# Substitutions in a minibinder against a Sphingomonadaceae MarR regulator

Target, a MarR family winged helix-turn-helix transcriptional regulator: MTDIPTEHLVEELLRSIGTLRRRLRAETNPDELTLSQISALIRLHKQGLATTADLARLEGVKPQSMGSTLGSLEKLGLVIRSADPNDARQMLYELTAEGIAAREQQRLLKRAWLGQAVSRLTEEEKDALGIALDVFNRIAKS

Starting minibinder, 83 residues: MSPEEEEREREREELEEALRAYRAAVEEARAAGADARGSGRERRSARRLRRLLRRFYRALKAELRAYGQPPLLEEAEALYRLI

The two are predicted to dock like this:
């Protein structure tokens, strides 16, 4: 194995992560939901019930952008809104059963694709991947 | 419990959670279909939901087979037939 300069290794790592992320999205997003829509579904699944302002804050976007995303999801039947009993001027959002199903479908498709991809690896490749994952976890925690 | 046993239990719990989500969505789809007889918009919405549930079933079926969960697979198949 030739020595690889640190800068080149960093570039290839970022490229590989980006490529894998895009491929995962292609395999797990058959309805062509935007990244903003997927992120909002995931966040709402975790929160259960939330206002537009809460979701915007949690996702780091402007409330107007989150409102547009939630409106599009409502049109698709994936979220539903209701009046906030503690503040009549705010609306609370939650996932519909269809929204939860869409979120769970996305999660299962991710597992299925990754599982099949990993199952095709040799034992040496799985060992190398295990080592790489330890490195990634150390980097992420540093 | 060993690390391998803990991971298998977690995977089973995740598949059971996915099956519960599928069941709830099938139940909602059937309720919506019963109400949606007259509207073109409502019929298009029902068709979109059925497509989602078909894709969800394929993913769920593949995972349940991979993890050897015959009773859960039988339930998923029974739910799919209700659509």

The site was a helical stretch of the target from about A97 to A112, plus loop residues P30 and D31. It mixed nonpolar side chains (A101, A102, L108, L109) with charged ones (E98, E104, R107, R111). The binder's first helix presented mainly glutamates to it, while the second supplied L49, L52, R55, F56, A59 and L60.

All structures and binding effects here are computed predictions, not experimental findings. A script chose the substitutions, and each variant was built on and compared with the template, the best design up to that point.

## E11D, L52I and E63R

The E11D/L52I/E63R variant was predicted to be detrimental to binding. In the template, L52 lay against target A101 and A102, E11 grazed target R111, and E63 sat at the edge of target L108, R111 and A112. The variant could not be placed reliably, so its contacts were unknown. Isoleucine's branch near the backbone may have fitted the alanines poorly, or R63 may have repelled target R111.

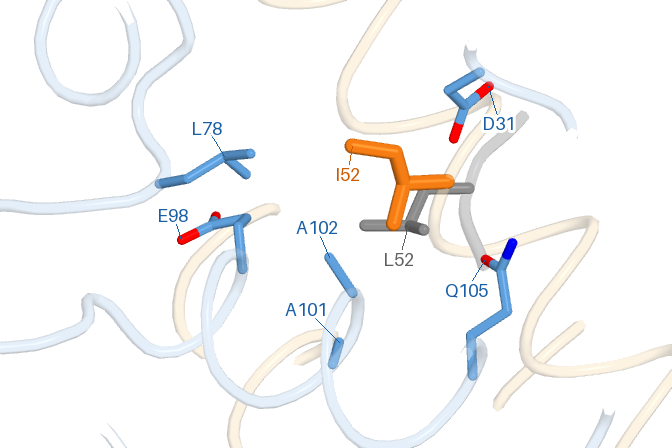
L52I near target A101, A102 and Q105, with the old side chain gray, the new one orange and target residues blue. Throughout, dashed lines are the polar contacts of just the one model drawn; a bond that most other predictions lack is treated as absent in the text.

## E14D, E28V and A59R

Within the binder, E14D, E28V and A59R together decreased predicted affinity. E14 had formed salt bridges with target R107 and R111, E28 had been close to the like charge of target E98, and A59 had touched target L109. No dependable complex emerged. The shorter aspartate may have fallen short of the arginines, and a long, charged R59 seemed ill suited to a leucine surface.

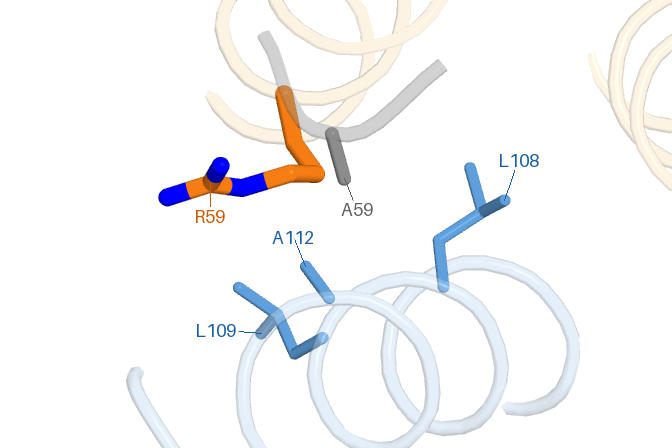
A59R beside target L108, L109 and A112.

## L49S, R55I and F56M

In the L49S/R55I/F56M variant, modelled recognition of the target was much poorer. L49 had rested on target E98, R55 had met target P30 and paired with D31, and F56 had spanned target A101, E104, Q105 and L108. The binding position became uncertain. Losing a leucine, a charge pair and an aromatic ring at once probably stripped too much from the second helix.

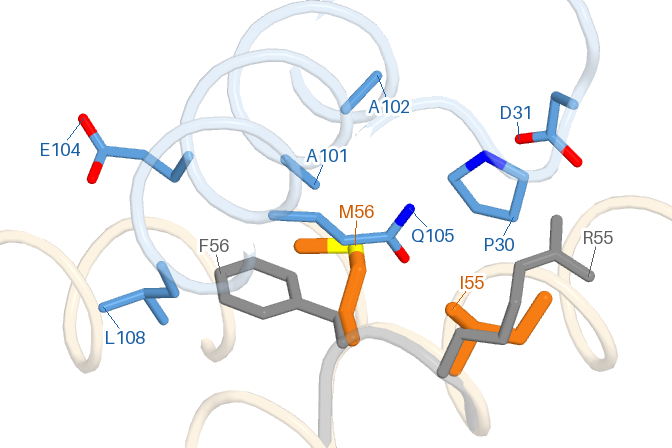
F56M and R55I laid onto the template's pose, with target P30, D31, Q105 and L108.

## E14W and L52F

The E14W/L52F pair came out as detrimental in the prediction, with no trustworthy placement. Tryptophan could not replace the salt bridges from E14 to target R107 and R111, and phenylalanine may have been too large where L52 met target A101 and A102. Either could have been responsible.

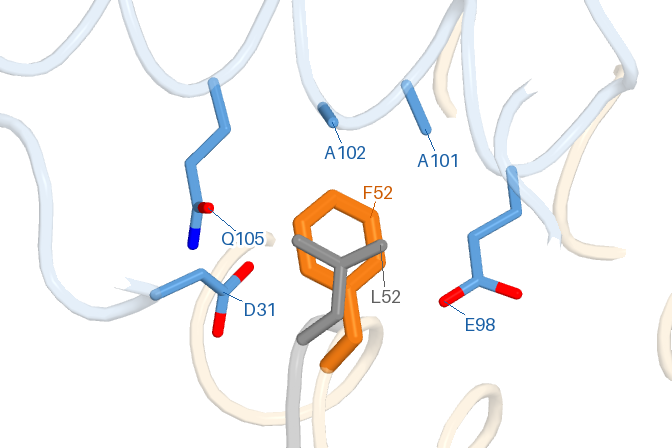
L52F facing target A101, A102 and Q105.

## E11D, A25L and E28K

Introducing E11D, A25L and E28K left predicted affinity about the same, and the template was kept. D11 formed a salt bridge with target R111, which E11 had only brushed. L25 settled against target A97, I100 and A101, more fully than alanine had. K28 removed the like charge beside target E98 but only skimmed A97.

Elsewhere, binder S45 and R48 engaged target E98 and L49 reached target A97, while L52 lost target A102 and F56 lost target Q105. Gains and losses may have cancelled.

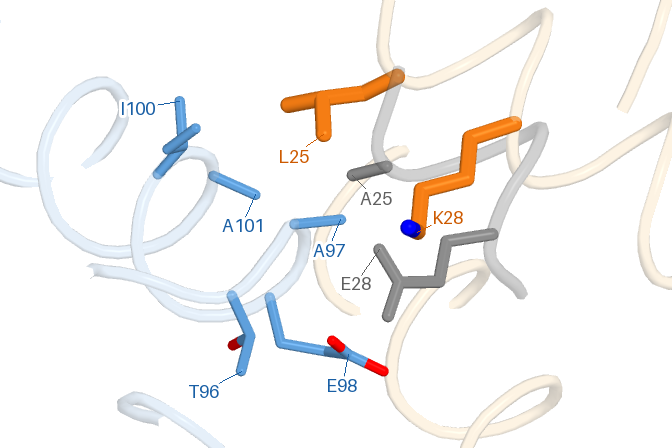
A25L and E28K near target A97, E98, I100 and A101.

## E17Q, A25I and A59L

With E17Q, A25I and A59L, predicted recognition was poorer and the complex was poorly defined. E17Q removed a negative charge near target E104, which looked harmless chemically. The other substitutions enlarged alanines, A25 near target A97 and A101 and A59 against target L109. Since position 25 had accepted leucine, the trouble may have been isoleucine's shape there or leucine's length at 59.

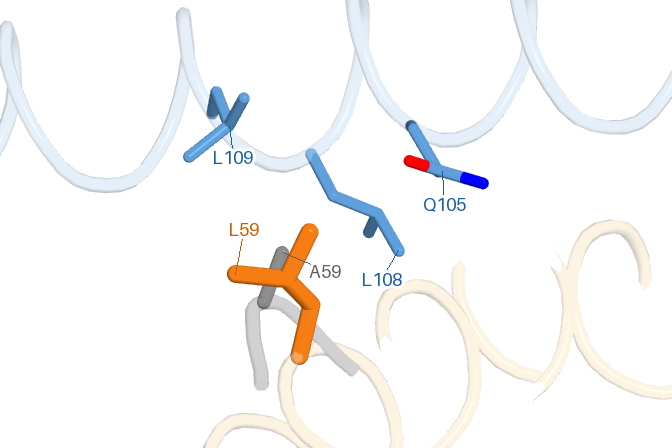
A59L beside target Q105, L108 and L109.

## A25Y and F56Q

The computed verdict on A25Y/F56Q was strongly detrimental. Glutamine replaced the ring covering target A101 and L108 with a polar amide, while tyrosine added considerable bulk near target A97. The variant found no reliable position, so lost nonpolar contact and crowding both remained possible explanations.

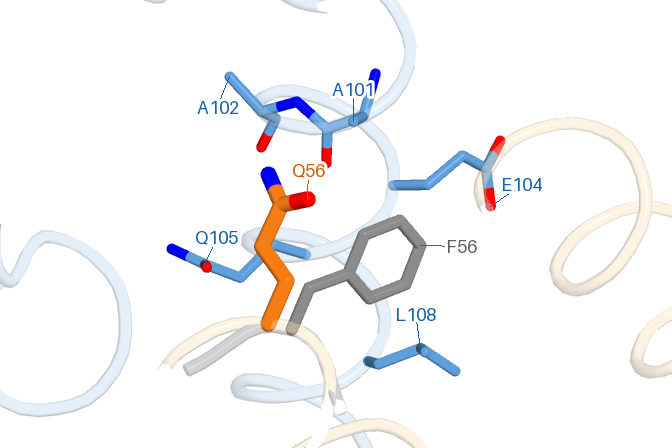
F56Q laid onto the template's pose, among target A101, E104, Q105 and L108.

## E14D, A21W and L60F

Combining E14D, A21W and L60F sharply decreased predicted affinity and left the docking unresolved. A21 had sat directly against target E104 and L60 against target L108, so larger rings there may have held the helices away from the target. E14D also shortened the partner of target R107 and R111.

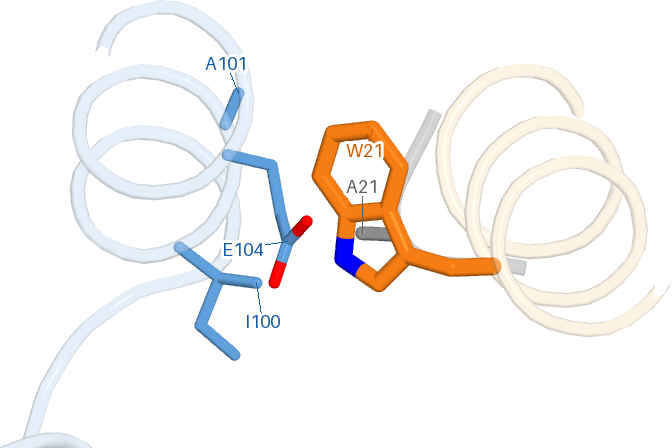
A21W near target I100, A101 and E104.

## R55E and F56Y

Recognition by the R55E/F56Y variant was predicted to be far poorer, and no credible arrangement was found. R55E put a negative charge where arginine had paired with target D31, probably turning attraction into repulsion. F56Y added a hydroxyl to the ring lying between target A101 and L108, where it may have lacked room or a partner.

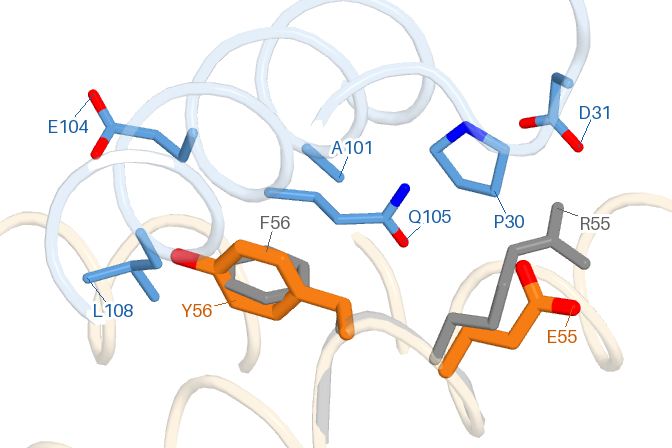
F56Y and R55E laid onto the template's pose, with target P30, D31, Q105 and L108.

## E7A, E28D and L49Y

The E7A/E28D/L49Y variant was predicted to be strongly beneficial and became the template. Y49 kept leucine's contact with target E98 and added a hydrogen bond to that residue's backbone. D28 lay against target A97, and the close like-charge approach to E98 was gone. Position 7 had no lasting target contact either way.

Binder E11 also settled against target R111, and R55 gained a hydrogen bond to target Q105. The new backbone bond and reduced repulsion plausibly helped, but no substitution was tested alone.

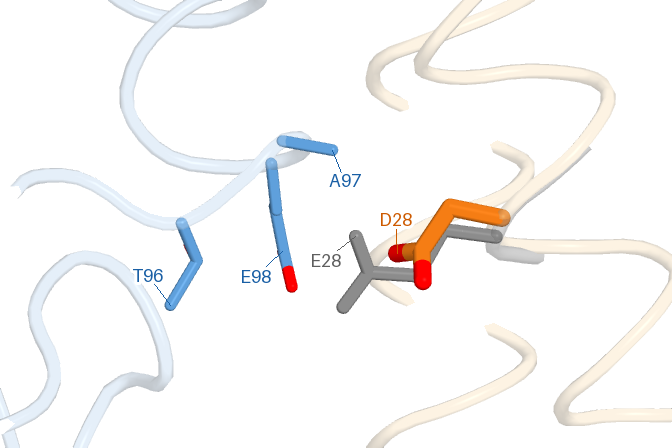
E28D beside target T96, A97 and E98.

## A59V and A66K

Adding A59V and A66K increased predicted affinity, and both were carried forward into a new template. V59 touched target L108 and L109, as A59 had by then, while K66 made a faint new contact with target A112. The contacts did little to explain the gain. Valine may have filled the space by the leucines without the overreach suspected for leucine or arginine, though K66 could also have contributed.

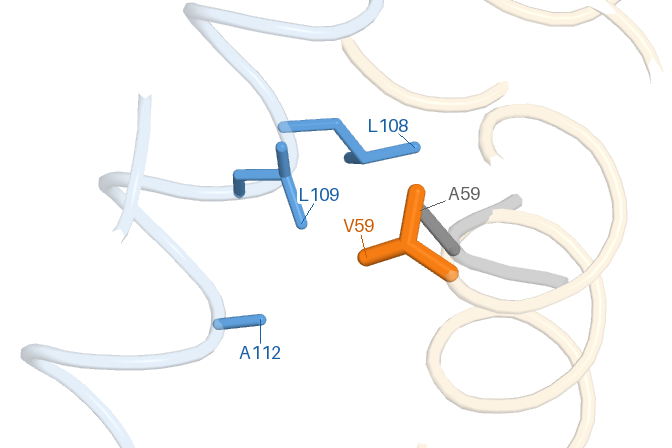
A59V against target L108 and L109, with A112 nearby.

## E14S, E17Q and A18G

In the E14S/E17Q/A18G variant, modelled recognition was essentially intact, and the template stayed. S14 traded the salt bridge to target R111 for hydrogen bonds with R107. Q17 replaced a like-charge approach to target E104 with a hydrogen bond. G18 loosened the contact alanine had made with target L108, and binder L60 lost that leucine too. Polar gains may have offset the lost packing, and a charge at position 14 appeared dispensable in this setting.

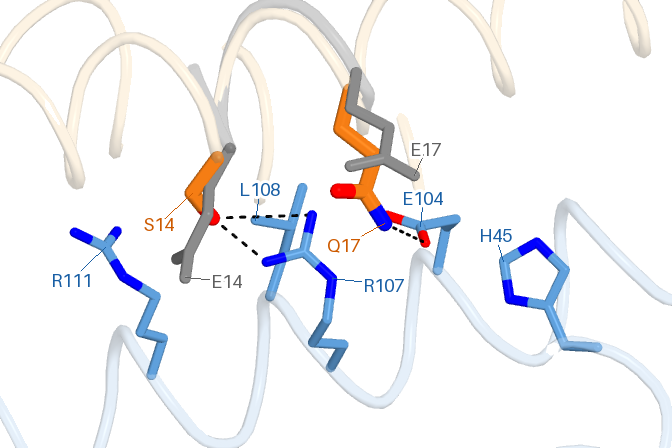
E14S and E17Q with target E104, R107 and R111.

## A18I, F56I and E63D

The A18I/F56I/E63D combination was computed to be severely detrimental, with no convincing bound position. A18 and F56 had both touched target L108, and E63 had rested on target A112. Isoleucine may have crowded position 18 and fitted poorly at 56, while aspartate shortened the reach from 63.

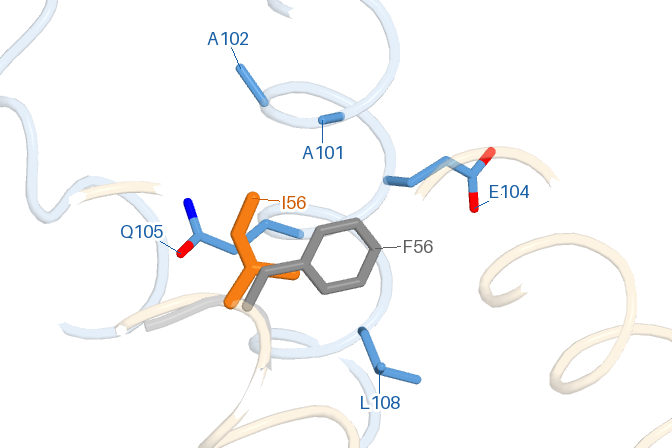
F56I laid onto the template's pose, among target A101, E104, Q105 and L108.

## E17Q, R55G and F56L

Together, E17Q, R55G and F56L did not appreciably alter predicted affinity, so the template was retained. G55 gave up target P30 and the salt bridge with D31. L56 kept target A101 and Q105 but lost E104, L108 and the backbone hydrogen bond to Q105. Q17 again hydrogen-bonded to target E104, and binder L52 gained contact with target E98, perhaps compensating.

Neither R55 nor the ring at 56 was therefore indispensable here. Leucine may have fitted better than earlier replacements, although the accompanying substitutions differed.

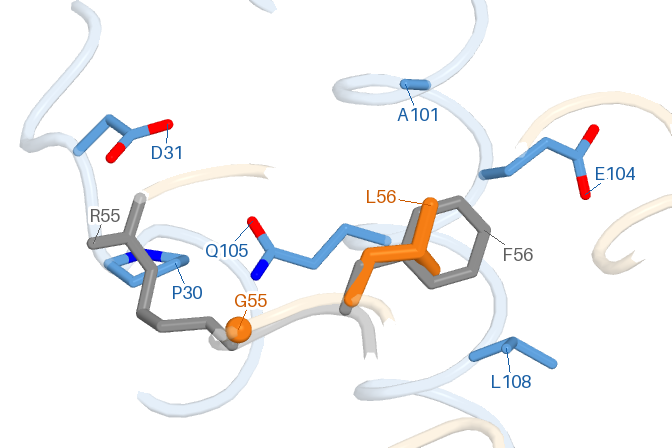
F56L and R55G with target P30, D31, A101, Q105 and L108.

## E17Q, A18G and R65E

With E17Q, A18G and R65E, predicted recognition was largely unchanged, and the template stood. Q17 hydrogen-bonded to target E104 and touched R107, G18 only brushed target L108, and position 65 stayed clear of the target. Binder E14 gained a backbone hydrogen bond with target R107 and leaned on R111 but lost its salt bridge, while E11 lost its packing against target R111. This looked like another even exchange.

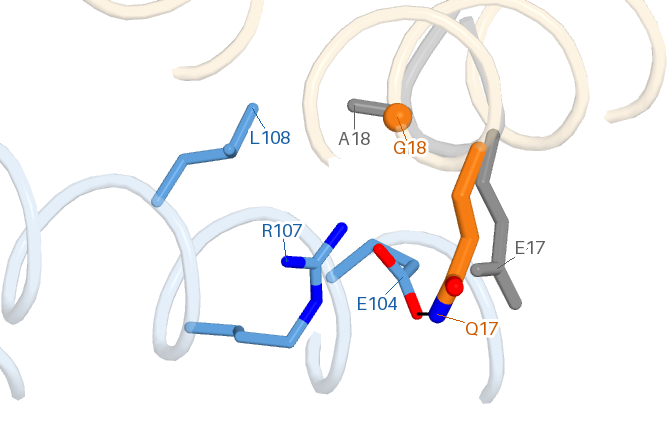
E17Q and A18G near target E104, R107 and L108.

## E11L and Y67D

The E11L/Y67D variant was predicted to be highly detrimental and could not be docked reliably. E11 had lain along target R111 and formed a salt bridge with it, which leucine could not do. Y67 had only grazed the same arginine, but aspartate may have disturbed the binder's own packing. The two effects were not separated.

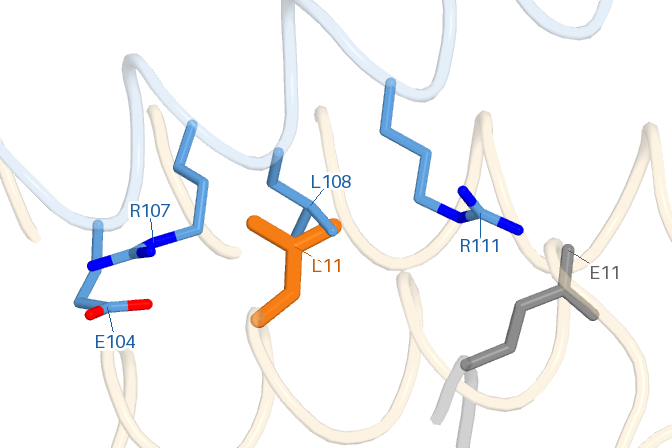
E11L laid onto the template's pose, near target R107, L108 and R111.

## The resulting design and what the target favors

The best design carried E7A, E28D, L49Y, A59V and A66K: MSPEEEAREREREELEEALRAYRAAVEDARAAGADARGSGRERRSARRYRRLLRRFYRVLKAELRKYGQPPLLEEAEALYRLI

It was predicted to bind far better than the start, with a confidently modelled interface.

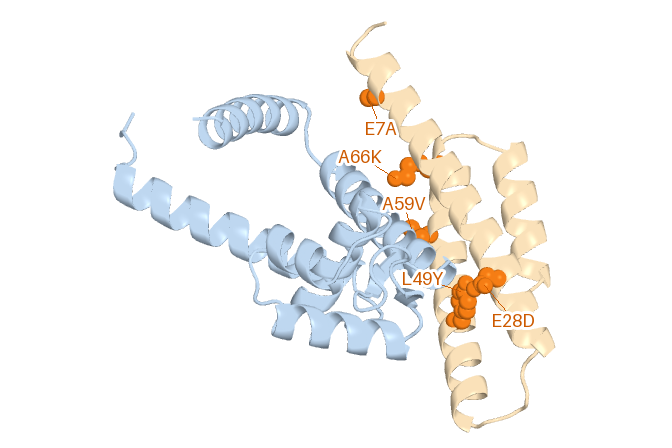
The whole final complex, with the target pale blue, the binder pale orange and side chains that differ from the start as orange spheres.

The predictions favored a closely fitted nonpolar center. Binder L52 covered target A101 and A102, F56 stretched from target A101 to L108, and V59 and L60 met the target's leucines. Position 56 appeared to suit phenylalanine, or leucine in one combination, while 18 and 21 appeared to need small side chains.

At the edges, the predictions favored tyrosine at 49 to bond with the backbone of target E98, a short aspartate at 28 beside target A97, and an acid at 11 for target R111. Binder E14 and R55 supplied further salt bridges, but each was replaceable in some setting. Glutamine at 17 bonded to target E104 without a net gain.

The predictions argued against bulk at 18 and 21, long side chains at 59, aromatics at 52 and 60, polar groups at 56, an acid facing target D31, and loss of the acid at 11. Because every variant combined substitutions, these preferences remain inferences.